# Tuning a nanobody against a helix-turn-helix regulator

The target is a helix-turn-helix transcriptional regulator from Solirubrobacterales, possibly a single domain of it.

Target sequence: MNAALTPQQALGRAVAERRRTLGLTQEELALRAELHQRWISNVETGRRNPSYSSLRRLARGLTMRTSELVRLAEESDTTSGDG

Starting nanobody, numbered sequentially along the chain: QVQLVESGGGLVQAGGSLRLSCAASGRTELFLAMGWFRQAPGKEREFVAAIDLIEGSTYYADSVKGRFTISRDNAKNTVYLQMNSLKPEDTAVYYCAARIGVRRNVRDESSYDYWGQGTQVTVSS

Predicted complex (target, then binder):
């Protein structure tokens, strides 16, 4: 069992948690953000490193600013230094 | 489960002011924008104003720019339309609308997912 997440895994965890908090399936988020469901699944499992433009669209579909989504991802990384 | 309820309409003399309110209830955490449209008798429904709920940007039809102001009260899930310098051509049923899709065309009524029942505004000369 790995103790630390990769950056992509940390992002994927933040996306999945926010999506579930909103009560959205991956398919619903995909339709709302005009992304593909497989793409969202790949992001959530850490298998894709999204472009900045795709990340912005994803964050908006999650009803948050991109900066907020990135902050959540960094918090999941637990190895980040105190700011 | 989402409901939008407009209020504040009525009869006013030209040059006067009205403030419309739109109270949203239900699953409002998914809203990305809210807006106002209006429909005069015998005419197509047209865009009036919108507010992006994430970025705060506001948008206005040219015919109302400078006279109408859209604003939001986050605590009450309410959007307002302050209408000043009213003219007889502003007479219409005003509809509140909300959207949950990411698309940026806030002026296009087809991109809005939820609609209120409308409130009548009548401006006499």
């Amino acid at each position: 069992m790995n103790a630390a997440l990769t950056p992509q895994q940390a992002l994927g965890r933040a996306v999945a948690e926010r999506r579930r908090t909103l009560g959205l399936t991956q398919e619903e988020l995909a339709l709302r953000a005009e992304l593909h469901q497989r793409w969202i699944s790949n992001v959530e499992t850490g298998r894709r490193n999204p472009s900045y433009s795709s990340l912005r669209r994803l964050a908006r579909g999650l009803t948050m600013r991109t900066s907020e989504l990135v902050r959540l991802a960094e918090e999941s990384d637990t190895t980040s230094g105190d700011g | 489960q989402v409901q939008l309820v407009e209020s504040g309409g009525g009869l006013v003399q030209a040059g006067g002011s009205l403030r419309l309110s739109c109270a949203a209830s239900g699953r409002t955490e998914l809203f990305l924008a809210m807006g106002w449209f209006r429909q005069a008798p015998g005419k197509e429904r047209e865009f009036v104003a919108a507010i992006d709920l994430i970025e705060g940007s506001t948008y206005y039809a040219d015919s109302v720019k400078g006279r109408f102001t859209i604003s939001r009260d986050n605590a009450k899930n309410t959007v307002y339309l302050q209408m000043n310098s009213l003219k007889p051509e502003d007479t219409a049923v005003y509809y509140c609308a909300a959207r949950i899709g990411v698309r940026r065309n806030v002026r296009d009524e087809s991109s809005y997912d939820y609609w209120g029942q409308g409130t009548q505004v009548t401006v006499s000369s």

Nothing here was measured in a laboratory: all structures and changes in binding are computed predictions.

## Round 1

The starting nanobody received G to R at position 101 and D to N at position 113, both in CDR3. G101 had only grazed target R32, and D113 had no lasting contact with the target.

Computed binding went up, and this design became the current lead. R101 packed against target L31, while N113 stayed out of contact. Arginine's long side chain may have reached surface that glycine could not, though the mutations were not tested separately.

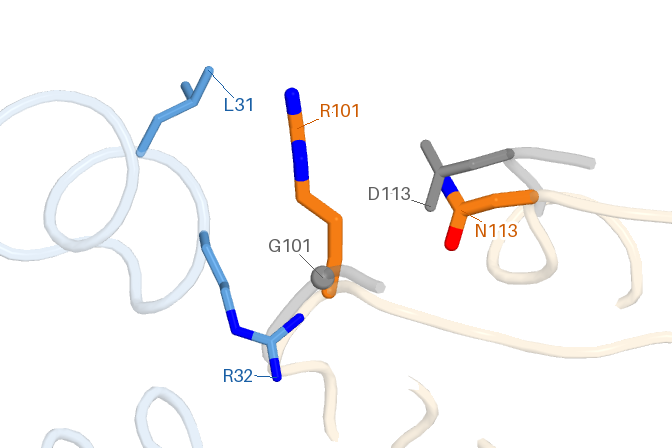
G to R at position 101 and D to N at position 113 with target L31 and R32, showing old side chains in gray, new ones in orange and target residues in blue. Only one of the repeated predictions is pictured each time, with dashes for its possible hydrogen bonds; a bond that most other predictions lack is treated as absent in the text.

## Round 2

Next came R to I at position 27, D to E at position 52 and V to I at position 102. In CDR1, R27 had hydrogen-bonded to the backbone of target L22 and G23. In CDR2, D52 had formed a salt bridge with target R60. V102 had made a backbone-to-backbone hydrogen bond with target R32 and packed against R32, A33 and R60.

The variant was expected to be a much weaker binder, and no reliable binding arrangement emerged. Isoleucine cannot supply arginine's side-chain hydrogen bonds, and the other replacements both added length, so any of them could have contributed.

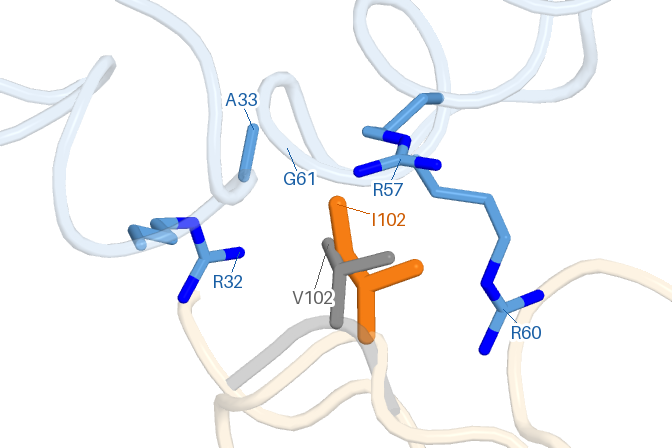
V to I at position 102, overlaid on the earlier pose, with target R32, A33, R57, R60 and G61.

## Round 3

L to E at position 30 was paired with D to E at position 52. L30, in CDR1, had rested against target L22, L24 and R32, with its backbone hydrogen-bonded to R32. D52 had paired with target R60.

Computed binding fell sharply, and the nanobody could not be placed with confidence. A charge beside the target's leucines was probably costly, and the longer acid at position 52 may have fitted the salt bridge poorly.

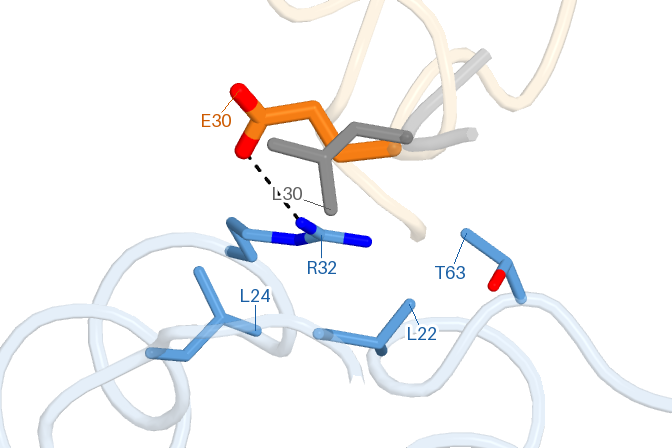
L to E at position 30, with target L22, L24, R32 and T63.

## Round 4

CDR3 took R to L at position 99 and I to D at position 100. R99 had sat near target R60, positive charge against positive charge. I100 had hydrogen-bonded to target R32 through its backbone.

This design was expected to be a stronger binder and took over as the current lead. L99 made no persistent contact, and D100 kept the backbone bond. Binder L32 shifted its packing from target R32 to R60, while binder V102 gained contact with target R57. Binder R103 also came near R57, a like charge. Relief of the repulsion at R60 is a plausible explanation, although both mutations made the loop less positive.

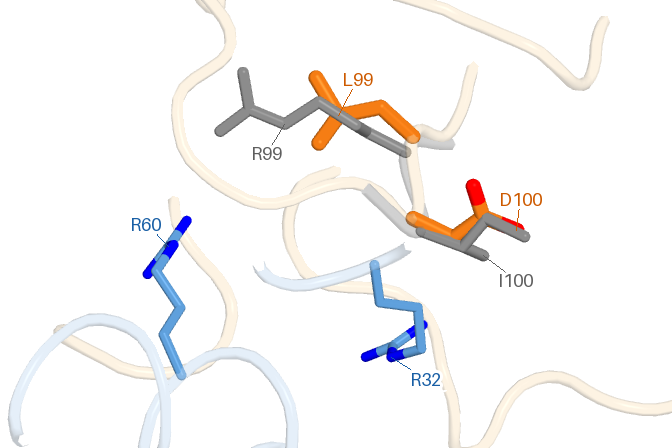
I to D at position 100 and R to L at position 99, with target R32 and R60.

## Round 5

This round tried R to Y at position 27 and D to Y at position 52. R27 had bonded to the backbone of target L22 and G23, and D52 had bridged to target R60.

A large drop in computed binding followed, with no dependable pose. Tyrosine is uncharged, bulky and stiff, so it probably could not reproduce either polar interaction.

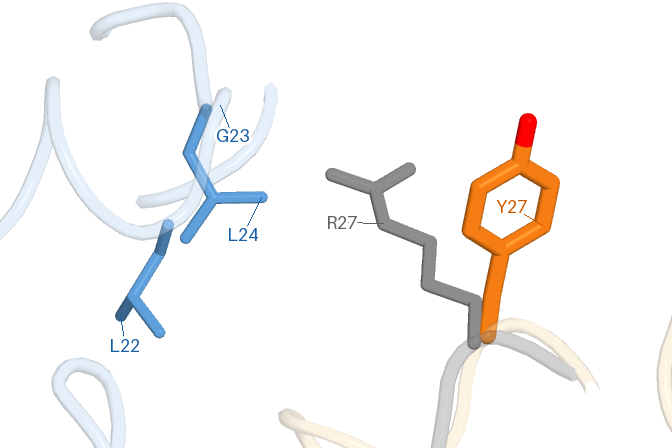
R to Y at position 27, superimposed on the earlier pose, with target L22, G23 and L24.

## Round 6

The mutations were L to N at position 32, in CDR1, and R to L at position 104, in CDR3. Binder L32 had packed against target R60 and T63, and R104 had formed a salt bridge with target E34.

Computed binding went down. N32 hydrogen-bonded to the backbone of target R60, but L104 made no stable contact. Among other shifts, binder E55 switched its salt bridge from target R65 to R56. The new hydrogen bond apparently did not repay the lost packing and the lost pairing with E34.

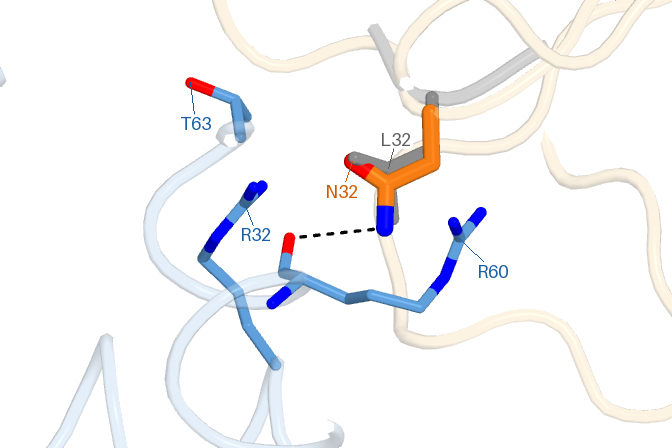
L to N at position 32, with target R32, R60 and T63.

## Round 7

I to V at position 54 came with D to N at position 100. I54, in CDR2, had lain against target T63, M64 and R65, and the backbone of D100 had bonded to target R32.

Computed binding was essentially unchanged, so the current lead stayed. V54 covered the same target residues, and N100 preserved the backbone bond. A slightly smaller branched side chain seemed sufficient at position 54, and the charge at position 100 seemed dispensable.

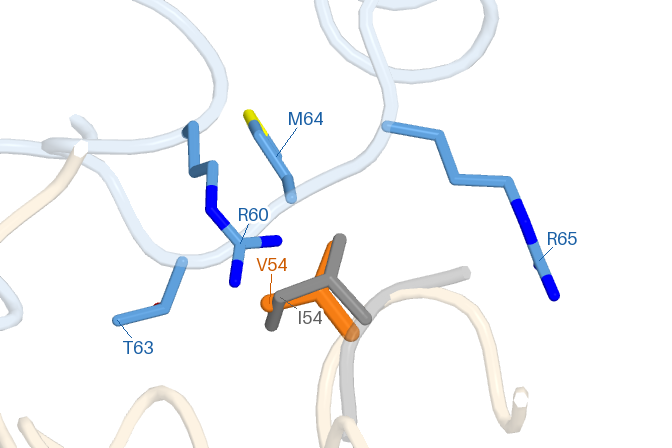
I to V at position 54, with target R60, T63, M64 and R65.

## Round 8

Here the nanobody carried I to D at position 54 and V to Q at position 102. I54 had packed on target T63, M64 and R65. V102 had nestled among target R32, A33, R57 and R60, bonded backbone to backbone with R32.

The result was expected to be a far weaker binder, and its position on the target was uncertain. Both mutations put polar groups where nonpolar side chains had packed, probably demanding a loss of water that nothing compensated.

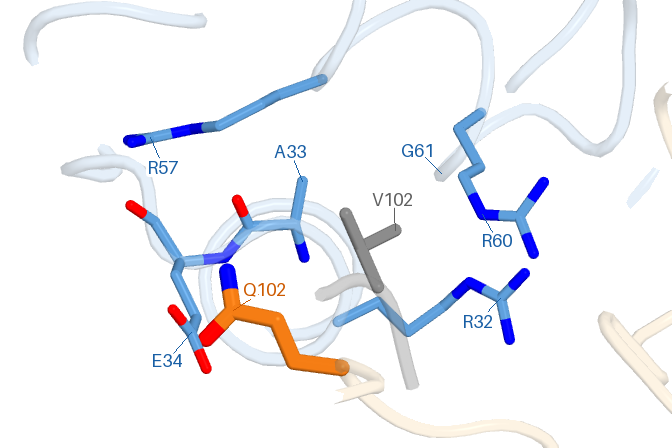
V to Q at position 102, placed on the earlier pose, with target R32, A33, E34, R57, R60 and G61.

## Round 9

R to E at position 27 was combined with I to R at position 54. R27 had donated hydrogen bonds to the backbone of target L22 and G23, and I54 had covered target T63, M64 and R65.

Computed binding went down steeply, leaving no trustworthy complex. Glutamate cannot donate those bonds, and arginine at position 54 would bring bulk and positive charge close to target R65. Either could explain the loss.

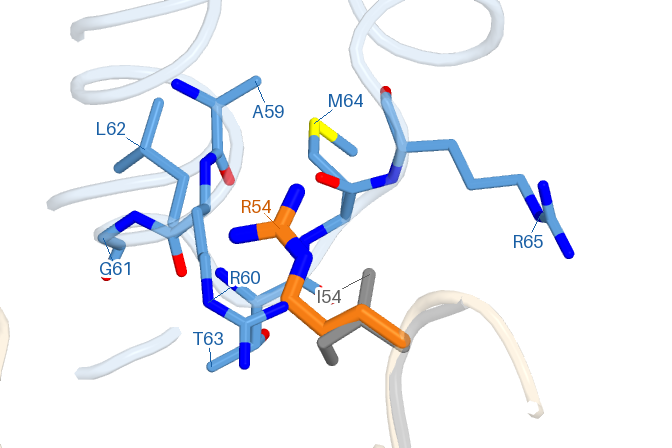
I to R at position 54, overlaid on the earlier pose, with target residues A59 through R65.

## Round 10

This variant had E to D at position 55, D to I at position 100 and R to L at position 101. E55, in CDR2, had held target R65 through a backbone hydrogen bond and a salt bridge. D100 had bonded to target R32 through its backbone, and R101 had packed against target L31 and R32.

Computed binding held about level, and the current lead was retained. D55 kept the backbone bond but lost the salt bridge, perhaps for lack of reach. I100 kept its own backbone bond, while L101 only brushed target R32. Binder E29 gained packing on target L22, and binder L32 on target R32, possibly offsetting the losses.

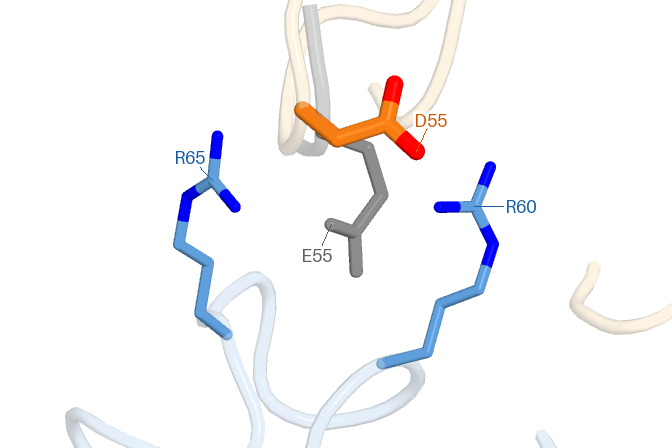
E to D at position 55, with target R60 and R65.

## Round 11

CDR3 was given V to S at position 102 and R to V at position 104. V102 had packed against target R32, A33, R57 and R60 and shared a backbone bond with R32. R104 had paired with target E34.

The design was expected to be a weaker binder. S102 hydrogen-bonded to the backbone of target R32 but gave up valine's packing, and V104 had no lasting contact. Binder R101 also came away from target L31 and R32. As in round 6, losing nonpolar packing together with the E34 salt bridge seemed to outweigh a polar replacement.

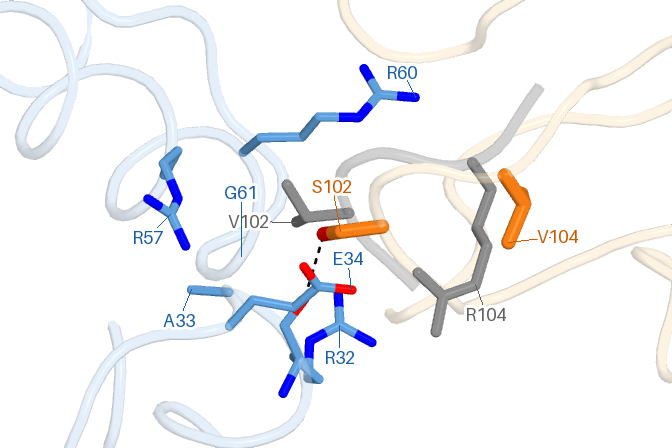
V to S at position 102 and R to V at position 104, with target R32, A33, E34, R57, R60 and G61.

## Round 12

R to V at position 27, I to E at position 54 and E to W at position 55 were introduced together. R27 had bonded to the backbone of target L22 and G23, I54 had packed along target T63 to R65, and E55 had paired with R65.

Computed binding dropped a long way, and no convincing pose was found. Each replacement removed chemistry that its old contact used, so the loss could not be assigned to one.

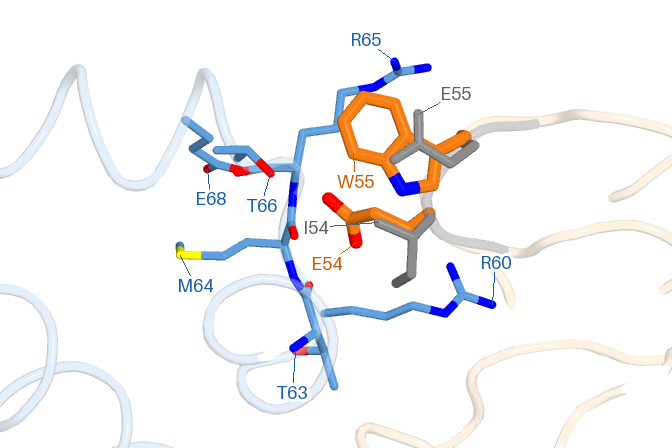
I to E at position 54 and E to W at position 55, set on the earlier pose, with target R60, T63, M64, R65, T66 and E68.

## Round 13

The next set was R to E at position 27, L to F at position 30 and I to M at position 54. R27 and L30 had engaged the target's stretch from L22 to L24, with L30 also reaching target R32. I54 had rested on target T63 to R65.

This nanobody was expected to be a much weaker binder, with no well-defined placement. Phenylalanine and methionine remained nonpolar but differed in shape. Their effects could not be separated from the loss of R27's hydrogen bonds.

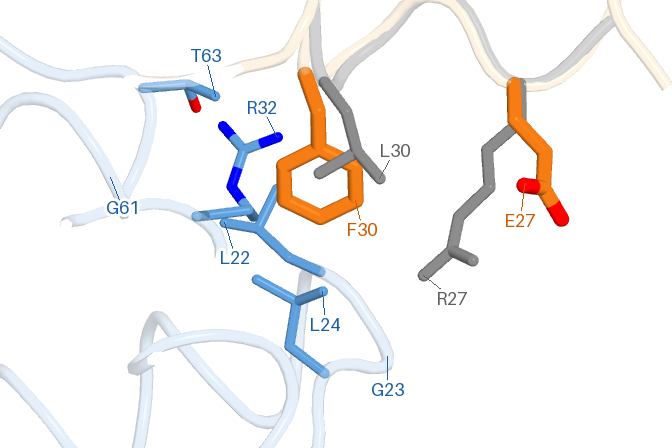
L to F at position 30 and R to E at position 27, superimposed on the earlier pose, with target L22, G23, L24, R32, G61 and T63.

## Round 14

D to Y at position 100 accompanied V to L at position 102. Both old residues had bonded to target R32 through their backbones, and V102 had also packed against R32, A33, R57 and R60.

Computed binding declined. Y100 kept its bond and added packing on target R32. L102 still touched target A33, R57 and R60, but lost both its packing and its backbone bond with R32. The larger leucine may have pushed the loop out of position, although tyrosine could have contributed.

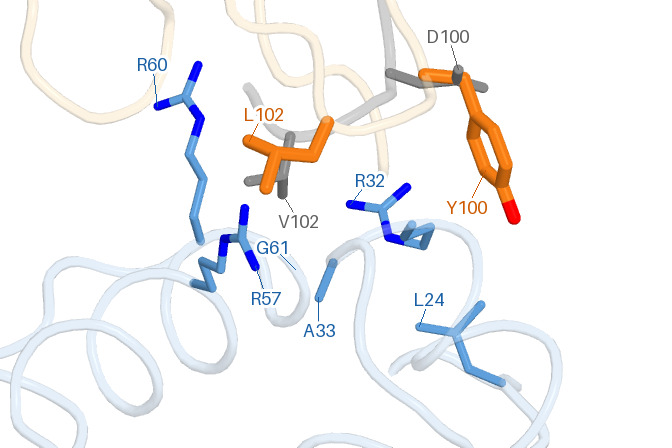
V to L at position 102 and D to Y at position 100, with target L24, R32, A33, R57, R60 and G61.

## Round 15

This round brought L to Y at position 30, D to T at position 100 and R to L at position 101. L30 had packed against target L22, L24 and R32. The backbones of L30 and D100 had bonded to target R32, and R101 had leaned on target L31 and R32.

Computed binding went down markedly. Y30 kept leucine's contacts and added a hydrogen bond to the backbone of target L22, but binder R27 lost its bonds to L22 and G23. T100 kept its backbone bond, and L101 hardly reached R32. Because L101 had been tolerated in round 10 and position 100 had been forgiving, displacement of R27 by the tyrosine was the likeliest cause.

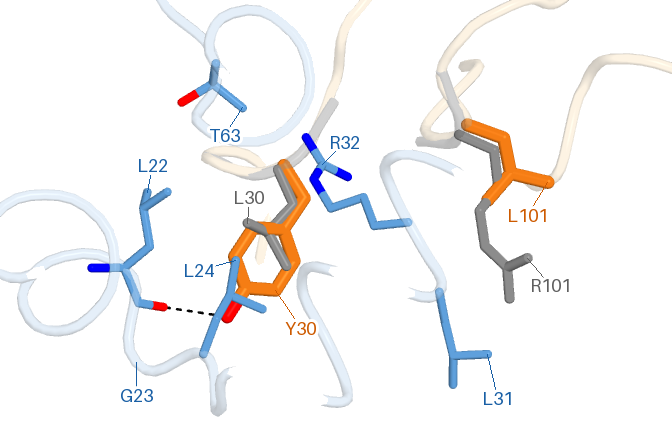
L to Y at position 30 and R to L at position 101, with target L22, G23, L24, L31, R32 and T63.

## Round 16

The mutations were R to K at position 27, L to R at position 32 and V to F at position 102. R27 had bonded to the backbone of target L22 and G23. Binder L32 had packed on target R60 and T63, and V102 on target R32, A33, R57 and R60.

A far weaker binder was expected, and the complex could not be modelled reliably. Lysine lacks arginine's broad hydrogen-bonding head, the new arginine would face target R60, and phenylalanine may have overfilled valine's site.

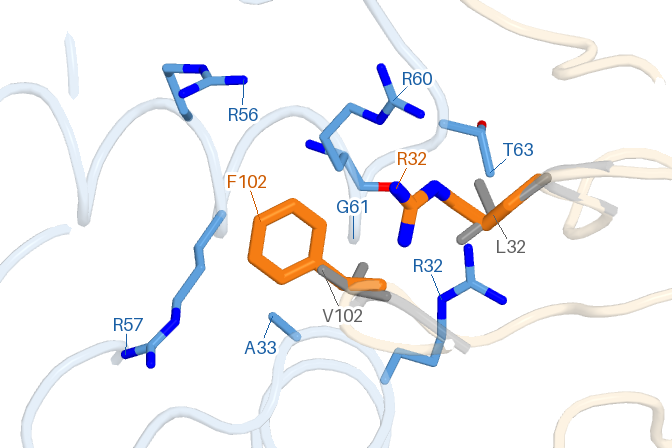
V to F at position 102 and L to R at position 32, with target R32, A33, R56, R57, R60, G61 and T63.

## Round 17

L to F at position 30 was joined by E to G at position 55. L30 had fitted against target L22, L24 and R32, and E55 had made a backbone bond and a salt bridge with target R65.

Computed binding fell heavily, again without a credible pose. Round 10 had tolerated losing that salt bridge, which cast suspicion on the aromatic ring, though glycine might also have loosened CDR2.

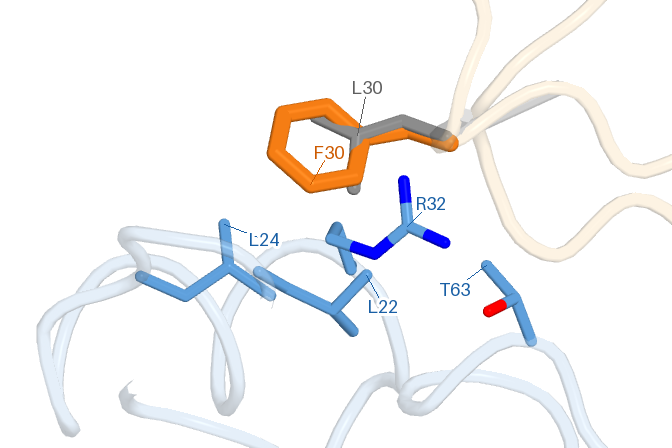
L to F at position 30, overlaid on the earlier pose, with target L22, L24, R32 and T63.

## Round 18

CDR3 received D to I at position 100, R to L at position 101 and R to G at position 103. D100 had bonded to target R32 through its backbone, and R101 had packed on target L31 and R32. R103 had pressed against target R57 despite their like charges.

Computed binding went up, making this the current lead. I100 kept the backbone bond, L101 and G103 only skimmed target R32 and R57 respectively, and binder L32 regained packing on target R32. Round 10 had included the same mutations at positions 100 and 101 without a gain. That pointed to relief of repulsion at position 103, although round 10 had also altered position 55.

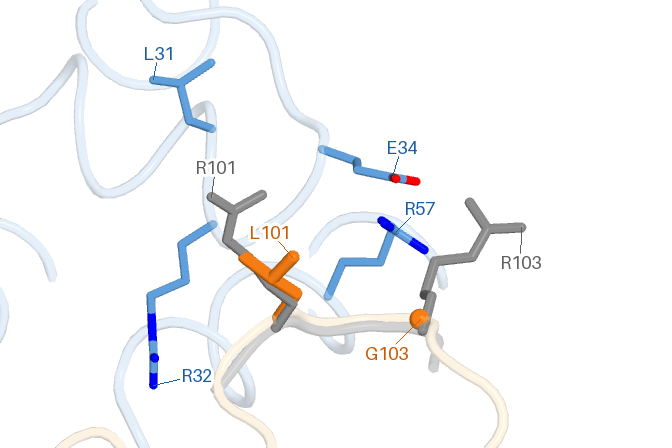
R to L at position 101 and R to G at position 103, with target L31, R32, E34 and R57.

## The final design

The round 18 design was the best overall and was expected to be a much stronger binder than the start, with a confidently modelled interface. Its net mutations were R to L at position 99, G to L at position 101, R to G at position 103 and D to N at position 113.

Final sequence: QVQLVESGGGLVQAGGSLRLSCAASGRTELFLAMGWFRQAPGKEREFVAAIDLIEGSTYYADSVKGRFTISRDNAKNTVYLQMNSLKPEDTAVYYCAALILVGRNVRDESSYNYWGQGTQVTVSS

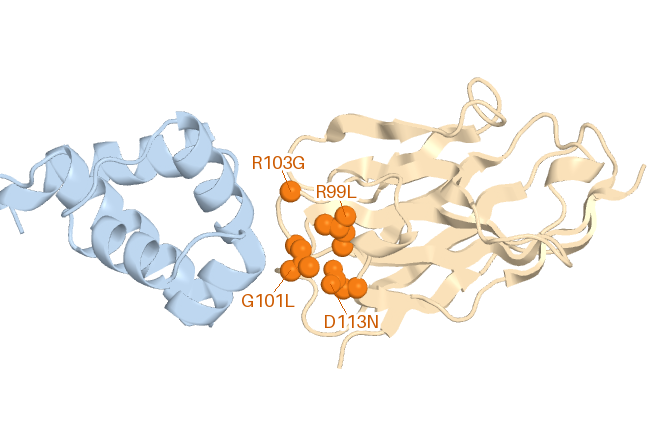
The whole final complex, with the target in pale blue, the nanobody in pale orange and side chains that differ from the start as orange spheres.

## What this target wants from a binder

The predictions favor compact nonpolar side chains at the packing sites: binder L30 against target L22, L24 and R32, binder L32 against target R32, R60 and T63, and isoleucine or valine at position 54 against target T63 to R65. Position 102 appears best suited to valine, which packs closely while its backbone bonds to target R32. Position 100 also bonds through its backbone and tolerates varied side chains.

Among polar contacts, the predictions favor keeping binder R27 on the backbone of target L22 and G23, binder D52 with target R60, and binder R104 with target E34. Binder E55 pairs with target R65 but seems less critical. Since mutations always came in groups, these individual roles remain inferences.

The predictions argue against aromatic rings at position 30, larger side chains at position 102, and polar or charged residues at the packing sites. They also favor keeping arginine off positions 99 and 103, where it can approach target R60 and R57, and reserving positive charge for places where it has a partner.